# A minibinder for a bacterial DUF86 domain-containing protein

A glycine leaves a gap among the side chains of one helix of the target, a bacterial DUF86 domain-containing protein. Two acidic residues, a leucine and a phenylalanine surround it.

Target sequence: MPPELGDRDRALVLDMILAAEDALGFVAGFDVKTFAGSKLHQNAATIRSIEVVGEAAGRLSPECRQAHDDVQWSEIIGMRHRLIHGYDKVSLDLVWQVLQEDLPDLLQALRRIHIA

The starting binder has 70 residues in three helices: MKSKREKVIEKIAEIAGEEEAKELVEILAELAEKIDKYLEENPEPTKEEFMKFVDEIFDKSREIRRKRLL

A model of the two together, with the target as the first chain:
Amino acid sequence: MPPELGDRDRALVLDMILAAEDALGFVAGFDVKTFAGSKLHQNAATIRSIEVVGEAAGRLSPECRQAHDDVQWSEIIGMRHRLIHGYDKVSLDLVWQVLQEDLPDLLQALRRIHIA
Amino acid sequence: MKSKREKVIEKIAEIAGEEEAKELVEILAELAEKIDKYLEENPEPTKEEFMKFVDEIFDKSREIRRKRLL
Repeated sequence: MPPELGDRDRALVLDMILAAEDALGFVAGFDVKTFAGSKLHQNAATIRSIEVVGEAAGRLSPECRQAHDDVQWSEIIGMRHRLIHGYDKVSLDLVWQVLQEDLPDLLQALRRIHIA
Repeated sequence: MKSKREKVIEKIAEIAGEEEAKELVEILAELAEKIDKYLEENPEPTKEEFMKFVDEIFDKSREIRRKRLL
């Protein structure tokens, strides 16, 4: 039986699920060329959602992160740092890769945590 | 007819079970469609105009999805 989440961790996991779904909704059906050509999707909407995911991951208790160590929490938190600190040359290809590979995997894991 | 967007969303949602996957696909497809329609009607919005639209539709969608997860 998986360990029970505290109320704060449960709320953070829910916030992450909703924000990840928001980000995926912005790019649903896009290819990288369409995404690269739409600065409004890139900068205003998608990055905002990804920042929420990374911030919430950093606020999870160490106990929650240790109990679900199949999630690469440091990678998720590190992506937030790049976006928050405004790297001059943050690659759109990196953001796109996060949307297509990391967020779907994370969403799957978060739903498992939420159900438990 | 399923769009490319729906196929991508279905791949992401296949883990959540069949009924929740259908709901997620419908919700995300509706968001994508609303954005496309907005840009068709407003082909050159200012950054402020687009952000206001995005905040409005995503806040509403997030409220619906929150209720389903509680």

All structures and binding outcomes here are computed, and none is measured in the lab. Each variant is made from the incumbent, the best design so far, and changed positions always belong to the binder.

## Around target G25 and L40

Honestly, the variant with I to F at position 12 and L to F at position 28 looks like an improvement in the prediction, and becomes the incumbent. In helix 1, binder F12 keeps the contact with target L24 and adds G25. In helix 2, binder F28 spreads from target G25 onto E21 and D22. Broad rings plausibly cover the gap over the glycine, though neither change is tested alone.

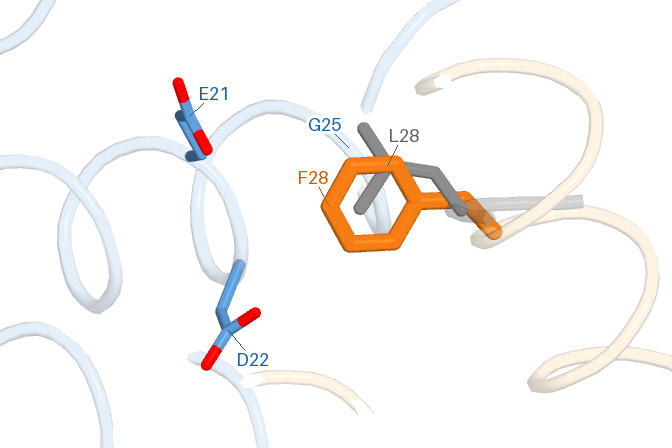
L to F at position 28 near target E21, D22 and G25, with the old binder overlaid on the new pose (old side chain gray, new orange, target blue). Dashes in these pictures mark polar contacts in a single prediction; the text follows the consensus of the predictions, so the two can differ.

If this binder is changed by I to L at position 35 and L to Y at position 39, it is predicted to bind less strongly. Binder position 35 still rests against target F26, and the tyrosine reaches target L40, where its predecessor has no steady partner. These contacts do not explain the decline. The incumbent stays.

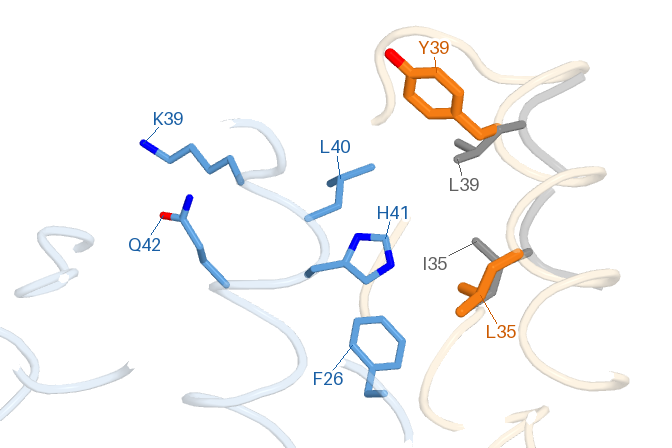
I to L at position 35 and L to Y at position 39, near target F26, L40 and H41.

Provided F to V at position 12 and L to I at position 24 are present, the binder's hold is expected to loosen. The incumbent's F12 covers target L24 and G25, while its own L24 meets target E21. The variant cannot be placed reliably and is dropped. Losing the ring may be responsible, but two new beta-branched residues could also strain the helices.

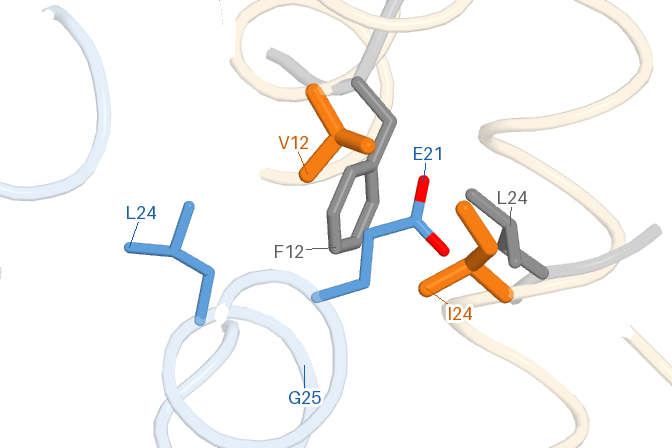
F to V at position 12 and L to I at position 24, near target E21, L24 and G25.

## The edge near target Q100

Honestly, I to Y at position 9 with K to R at position 11 looks like a gain in predicted binding, and both carry forward. Binder position 9 has no lasting contact in either form. The lysine only grazes target Q100, whereas the arginine also brushes target L24, L99 and P104. Its broader tip may help, but such faint contacts explain little.

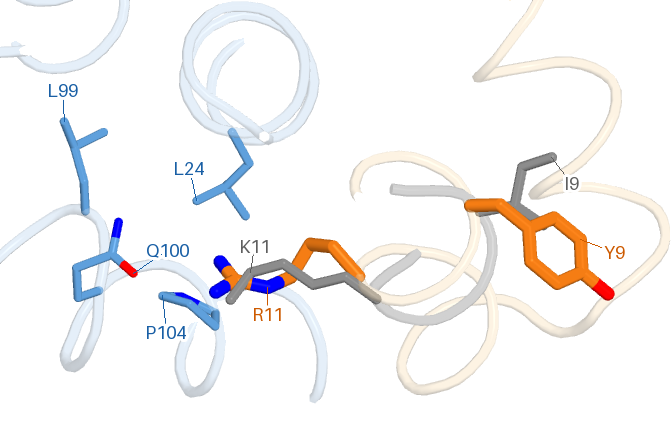
I to Y at position 9 and K to R at position 11, with target L24, L99, Q100 and P104.

## The acidic patch and target R111

If the incumbent takes F to R at position 58 and R to K at position 65, it is predicted to bind more weakly, so neither is kept. In helix 3, binder R58 forms a salt bridge with target D22, which the ring simply lies against, but also approaches positive target R48. Binder R62 trades target D22 for D15. Binder K65 keeps its salt bridges but loses a hydrogen bond to the backbone of target L18. Crowded positive charge may outweigh the new pairing.

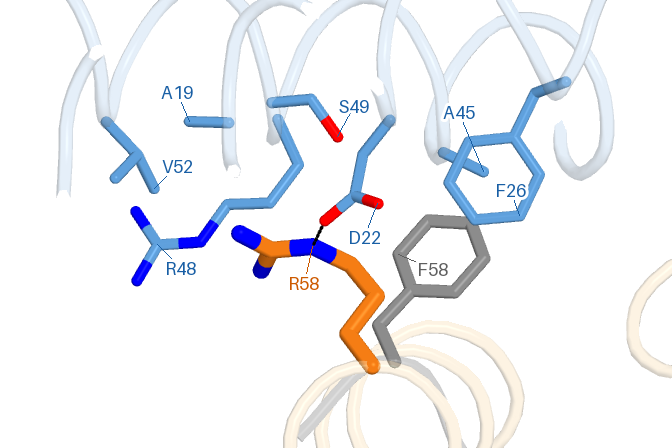
F to R at position 58, near target D22, F26 and R48.

With K to R at position 4 and E to R at position 20 present, the modelled grip holds about steady, and the incumbent remains. Binder position 4 only skims the target either way. Position 20 swaps a salt bridge with target R111 for one with target E21. Each version sits near a like charge too, so the exchange may cancel out.

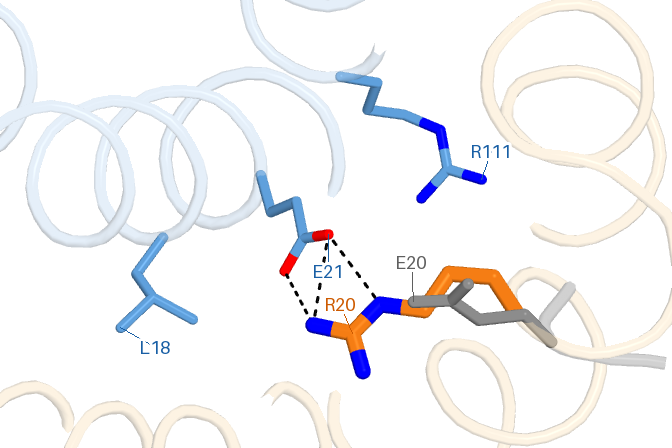
E to R at position 20, near target L18, E21 and R111.

Honestly, the variant with A to W at position 16 and L to K at position 39 looks like a wash in the prediction, and is set aside. In the binder's first loop, alanine touches only target R111. Tryptophan adds target I17, E21 and L107, with a hydrogen bond to that glutamate. Binder position 39 still just grazes target H41. The contacts do not show why the wider coverage brings no gain.

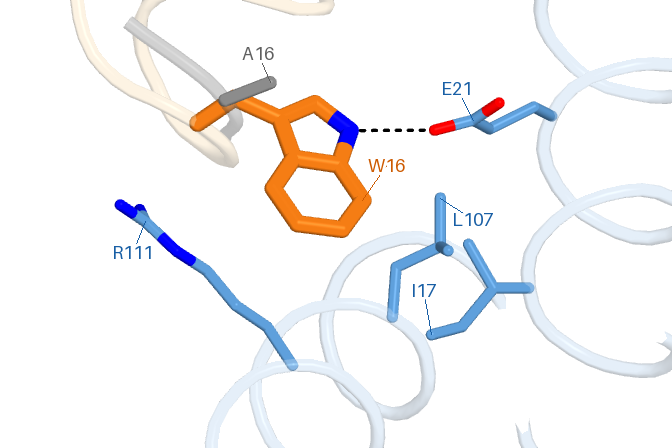
A to W at position 16, near target I17, E21, L107 and R111.

If the changes are A to D at position 16 and L to Q at position 70, the binder is predicted to bind more strongly, making this the incumbent. Binder D16 adds a salt bridge to the existing contact with target R111, while the terminal glutamine meets target L14 as leucine does. The charge pair is the likelier cause, although it is not isolated.

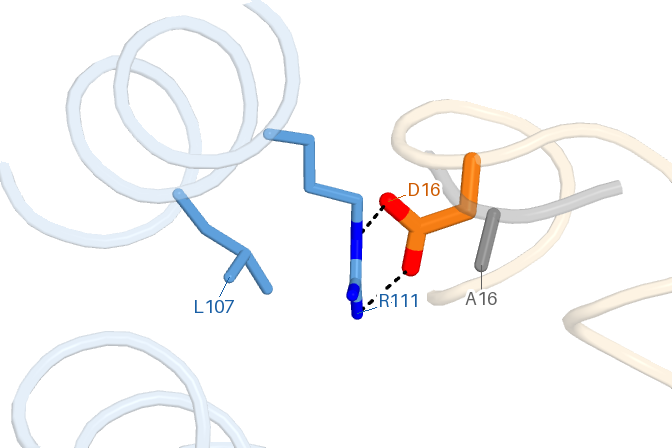
A to D at position 16, near target L107 and R111.

## Along the target's central helix

Provided F to T at position 12 and R to W at position 62 are present, the predicted hold loosens sharply. The changes remove a ring lying across target E21, L24 and G25, and an arginine paired with target D22. Either loss could matter, but the variant has no dependable bound structure to inspect. It is discarded.

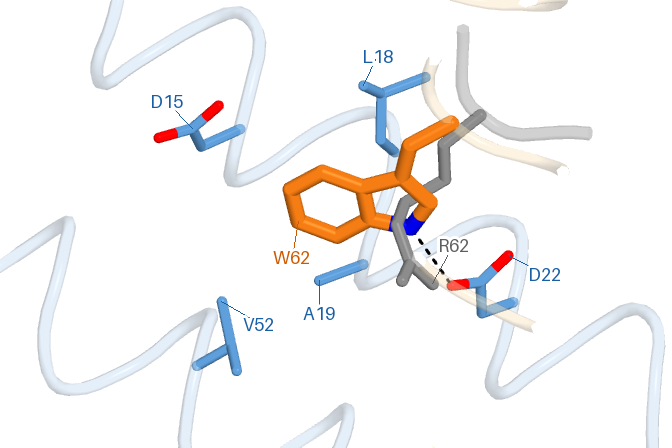
R to W at position 62, near target D15, L18 and D22.

Honestly, E to R at position 20 with Y to F at position 38 looks like a wash for computed binding, leaving the incumbent in place. Binder R20 again takes target E21 as its partner in place of R111, and lies against that arginine, which may offset the attraction. Binder position 38 makes no steady contact before or after.

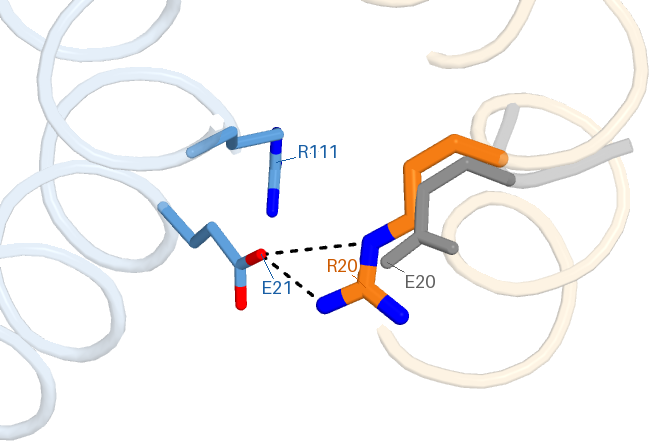
E to R at position 20, beside target E21 and R111.

If the binder receives D to N at position 16 and F to R at position 28, it is expected to bind far less strongly. Neutral binder N16 loses the salt bridge to target R111. Despite its charge, binder R28 leaves target E21 and D22, lying on target G25 and F26 as the whole binder shifts. Disturbing two anchors at once may explain the drop, and neither change is kept.

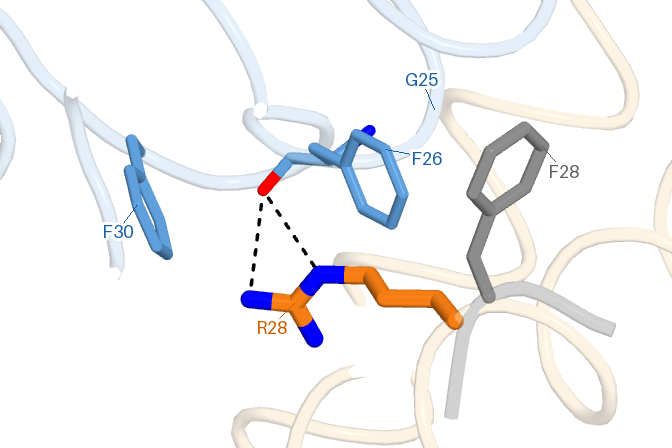
F to R at position 28 near target G25, F26 and F30, with the old binder overlaid on the new pose.

Provided F to N at position 28 and M to L at position 51 are present, the predicted hold stays about the same, and the incumbent stands. Binder N28 gives up target E21 and D22 but hydrogen-bonds to the backbone of target G25, as binder K4 now does. Binder L51 retains target A44 and R48 while losing A45. The hydrogen bonds may compensate for reduced packing.

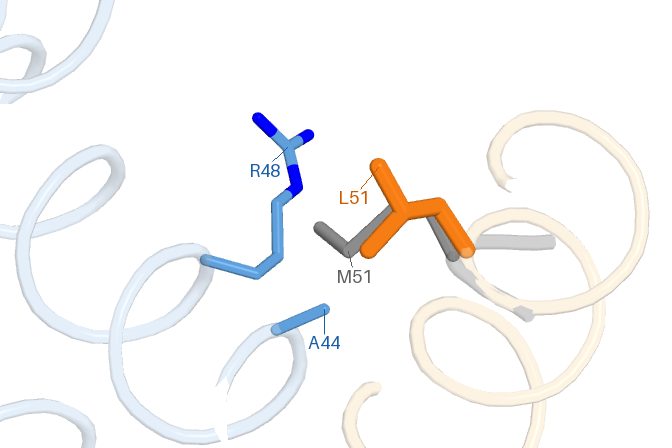
M to L at position 51 near target A44 and R48, with the old binder overlaid on the new pose.

Honestly, the variant with E to R at position 20 and V to G at position 25 looks like an improvement in the prediction, and becomes the incumbent. Binder R20 again switches from target R111 to E21, and binder K4 gains hydrogen bonds to the backbone of target G25 and F26. Binder position 25 has no steady contact either way. Since the earlier variants with this arginine show no gain, the new glycine may help indirectly, perhaps by letting the helices settle differently.

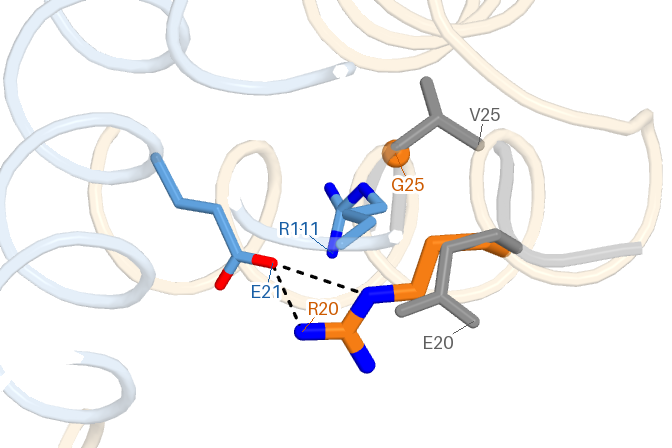
E to R at position 20 and V to G at position 25, with target E21 and R111.

If this binder is changed by F to G at position 12 and R to M at position 65, it is predicted to bind much less strongly. Glycine removes the ring covering target E21, L24, G25 and L107, and methionine cannot replace the salt bridges to target E21 and D22. Both losses plausibly hurt, though the variant's placement is too uncertain to tell. The incumbent stays.

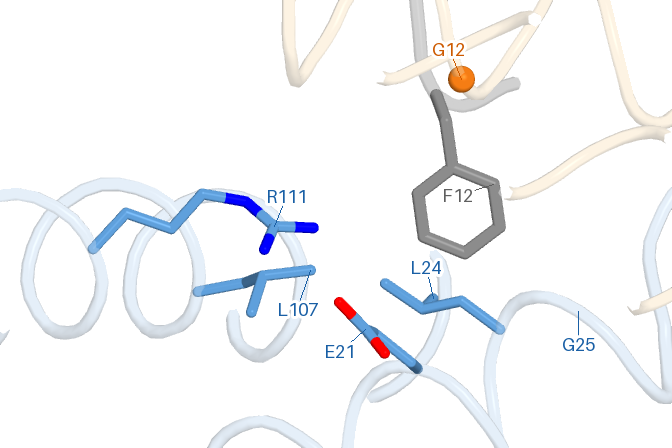
F to G at position 12 near target E21, L24, G25 and L107, with the variant overlaid on the earlier pose.

## Target F26 and its surroundings

With F to N at position 28 and M to F at position 51 present, the modelled hold loosens greatly, and the variant is dropped. Binder N28 touches only target G25, this time without the hydrogen bond. Binder F51 keeps target A44 but exchanges A45 and R48 for Y87. The earlier pairing with leucine suggests that a rigid ring fits poorly here, although the incumbent also differs.

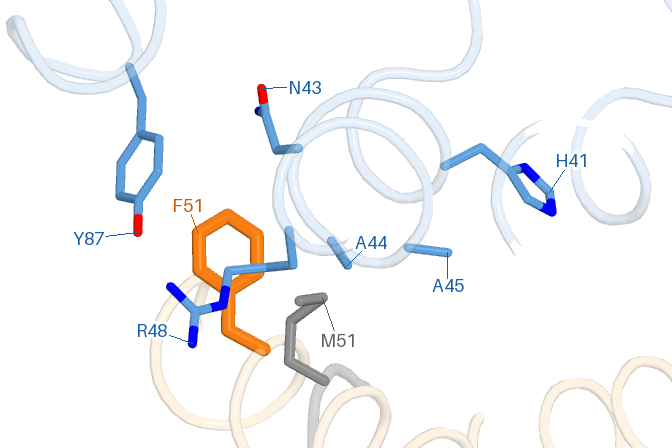
M to F at position 51, near target A44, A45, R48 and Y87.

Honestly, F to H at position 50 with R to N at position 66 looks like a step backward in predicted binding, and neither carries forward. Binder H50 hydrogen-bonds to target Y87 and the backbone of target L40, but abandons target F26, H41 and Q42. The shorter binder N66 loses target L14, L18 and the salt bridge to D15. The new polar contacts apparently cannot repay those losses.

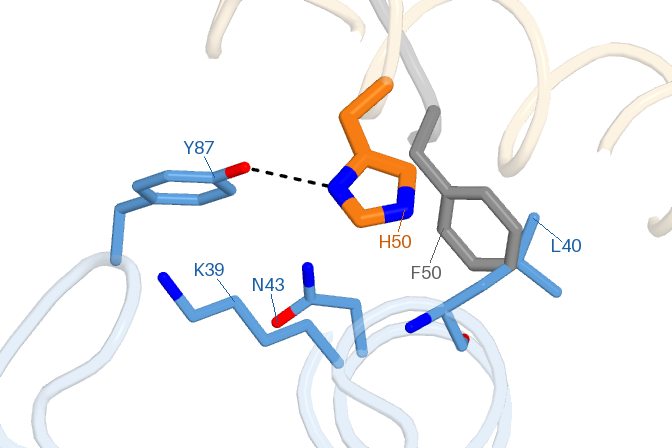
F to H at position 50 near target K39, L40 and Y87, with the old binder overlaid on the new pose.

If the incumbent takes D to V at position 16 and F to N at position 28, it is expected to bind less strongly. Binder V16 touches target R111 but cannot pair with its charge, and binder N28 leaves target E21 and D22 while adding F26. The binder shifts, and its K4 loses its hydrogen bonds to the target backbone. The two replaced residues may together hold the binder in position, and both are retained.

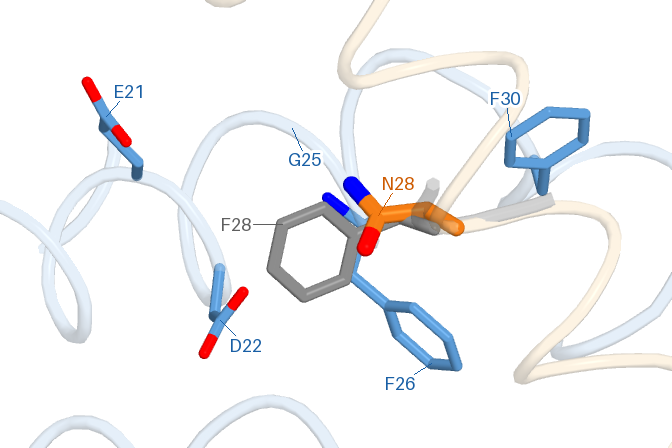
F to N at position 28 near target E21, D22, G25 and F26, with the old binder overlaid on the new pose.

## The whole interface

The best design is the variant that adds E to R at position 20 and V to G at position 25. It also inherits binder Y9, R11, F12, D16, F28 and Q70. Its modelled interface is confident, and it is predicted to bind far better than the start.

Final sequence: MKSKREKVYERFAEIDGEERAKELGEIFAELAEKIDKYLEENPEPTKEEFMKFVDEIFDKSREIRRKRLQ

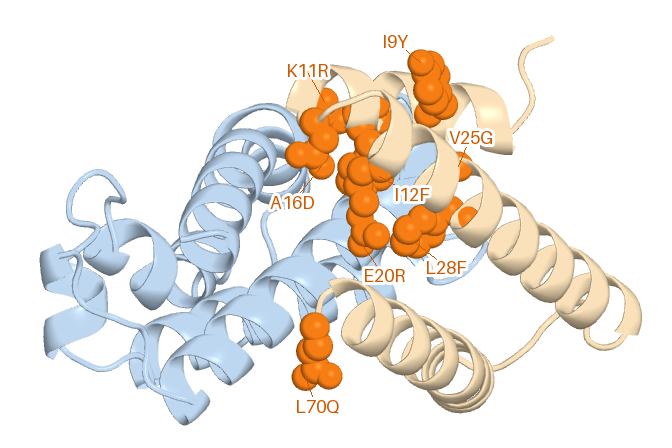
The final complex, with the target pale blue, the binder pale orange and side chains that differ from the start as orange spheres.

Because changes come in pairs, preferences at single positions are inferences. The predictions favor phenylalanines at binder positions 12 and 28 over target G25, and an aspartate at position 16 against target R111. In helix 3, they favor hydrophobic residues at positions 50 and 58 around target F26, methionine or perhaps leucine at 51, and arginines at 62, 65 and 66 facing target D15, E21 and D22. Arginine at binder position 20 comes out ahead only alongside glycine at 25.

The predictions argue against shrinking binder position 12, placing a ring at 51, adding positive charge at 58, or removing the helix 3 arginines. They also disfavor giving up the acid at 16 and the ring at 28 together.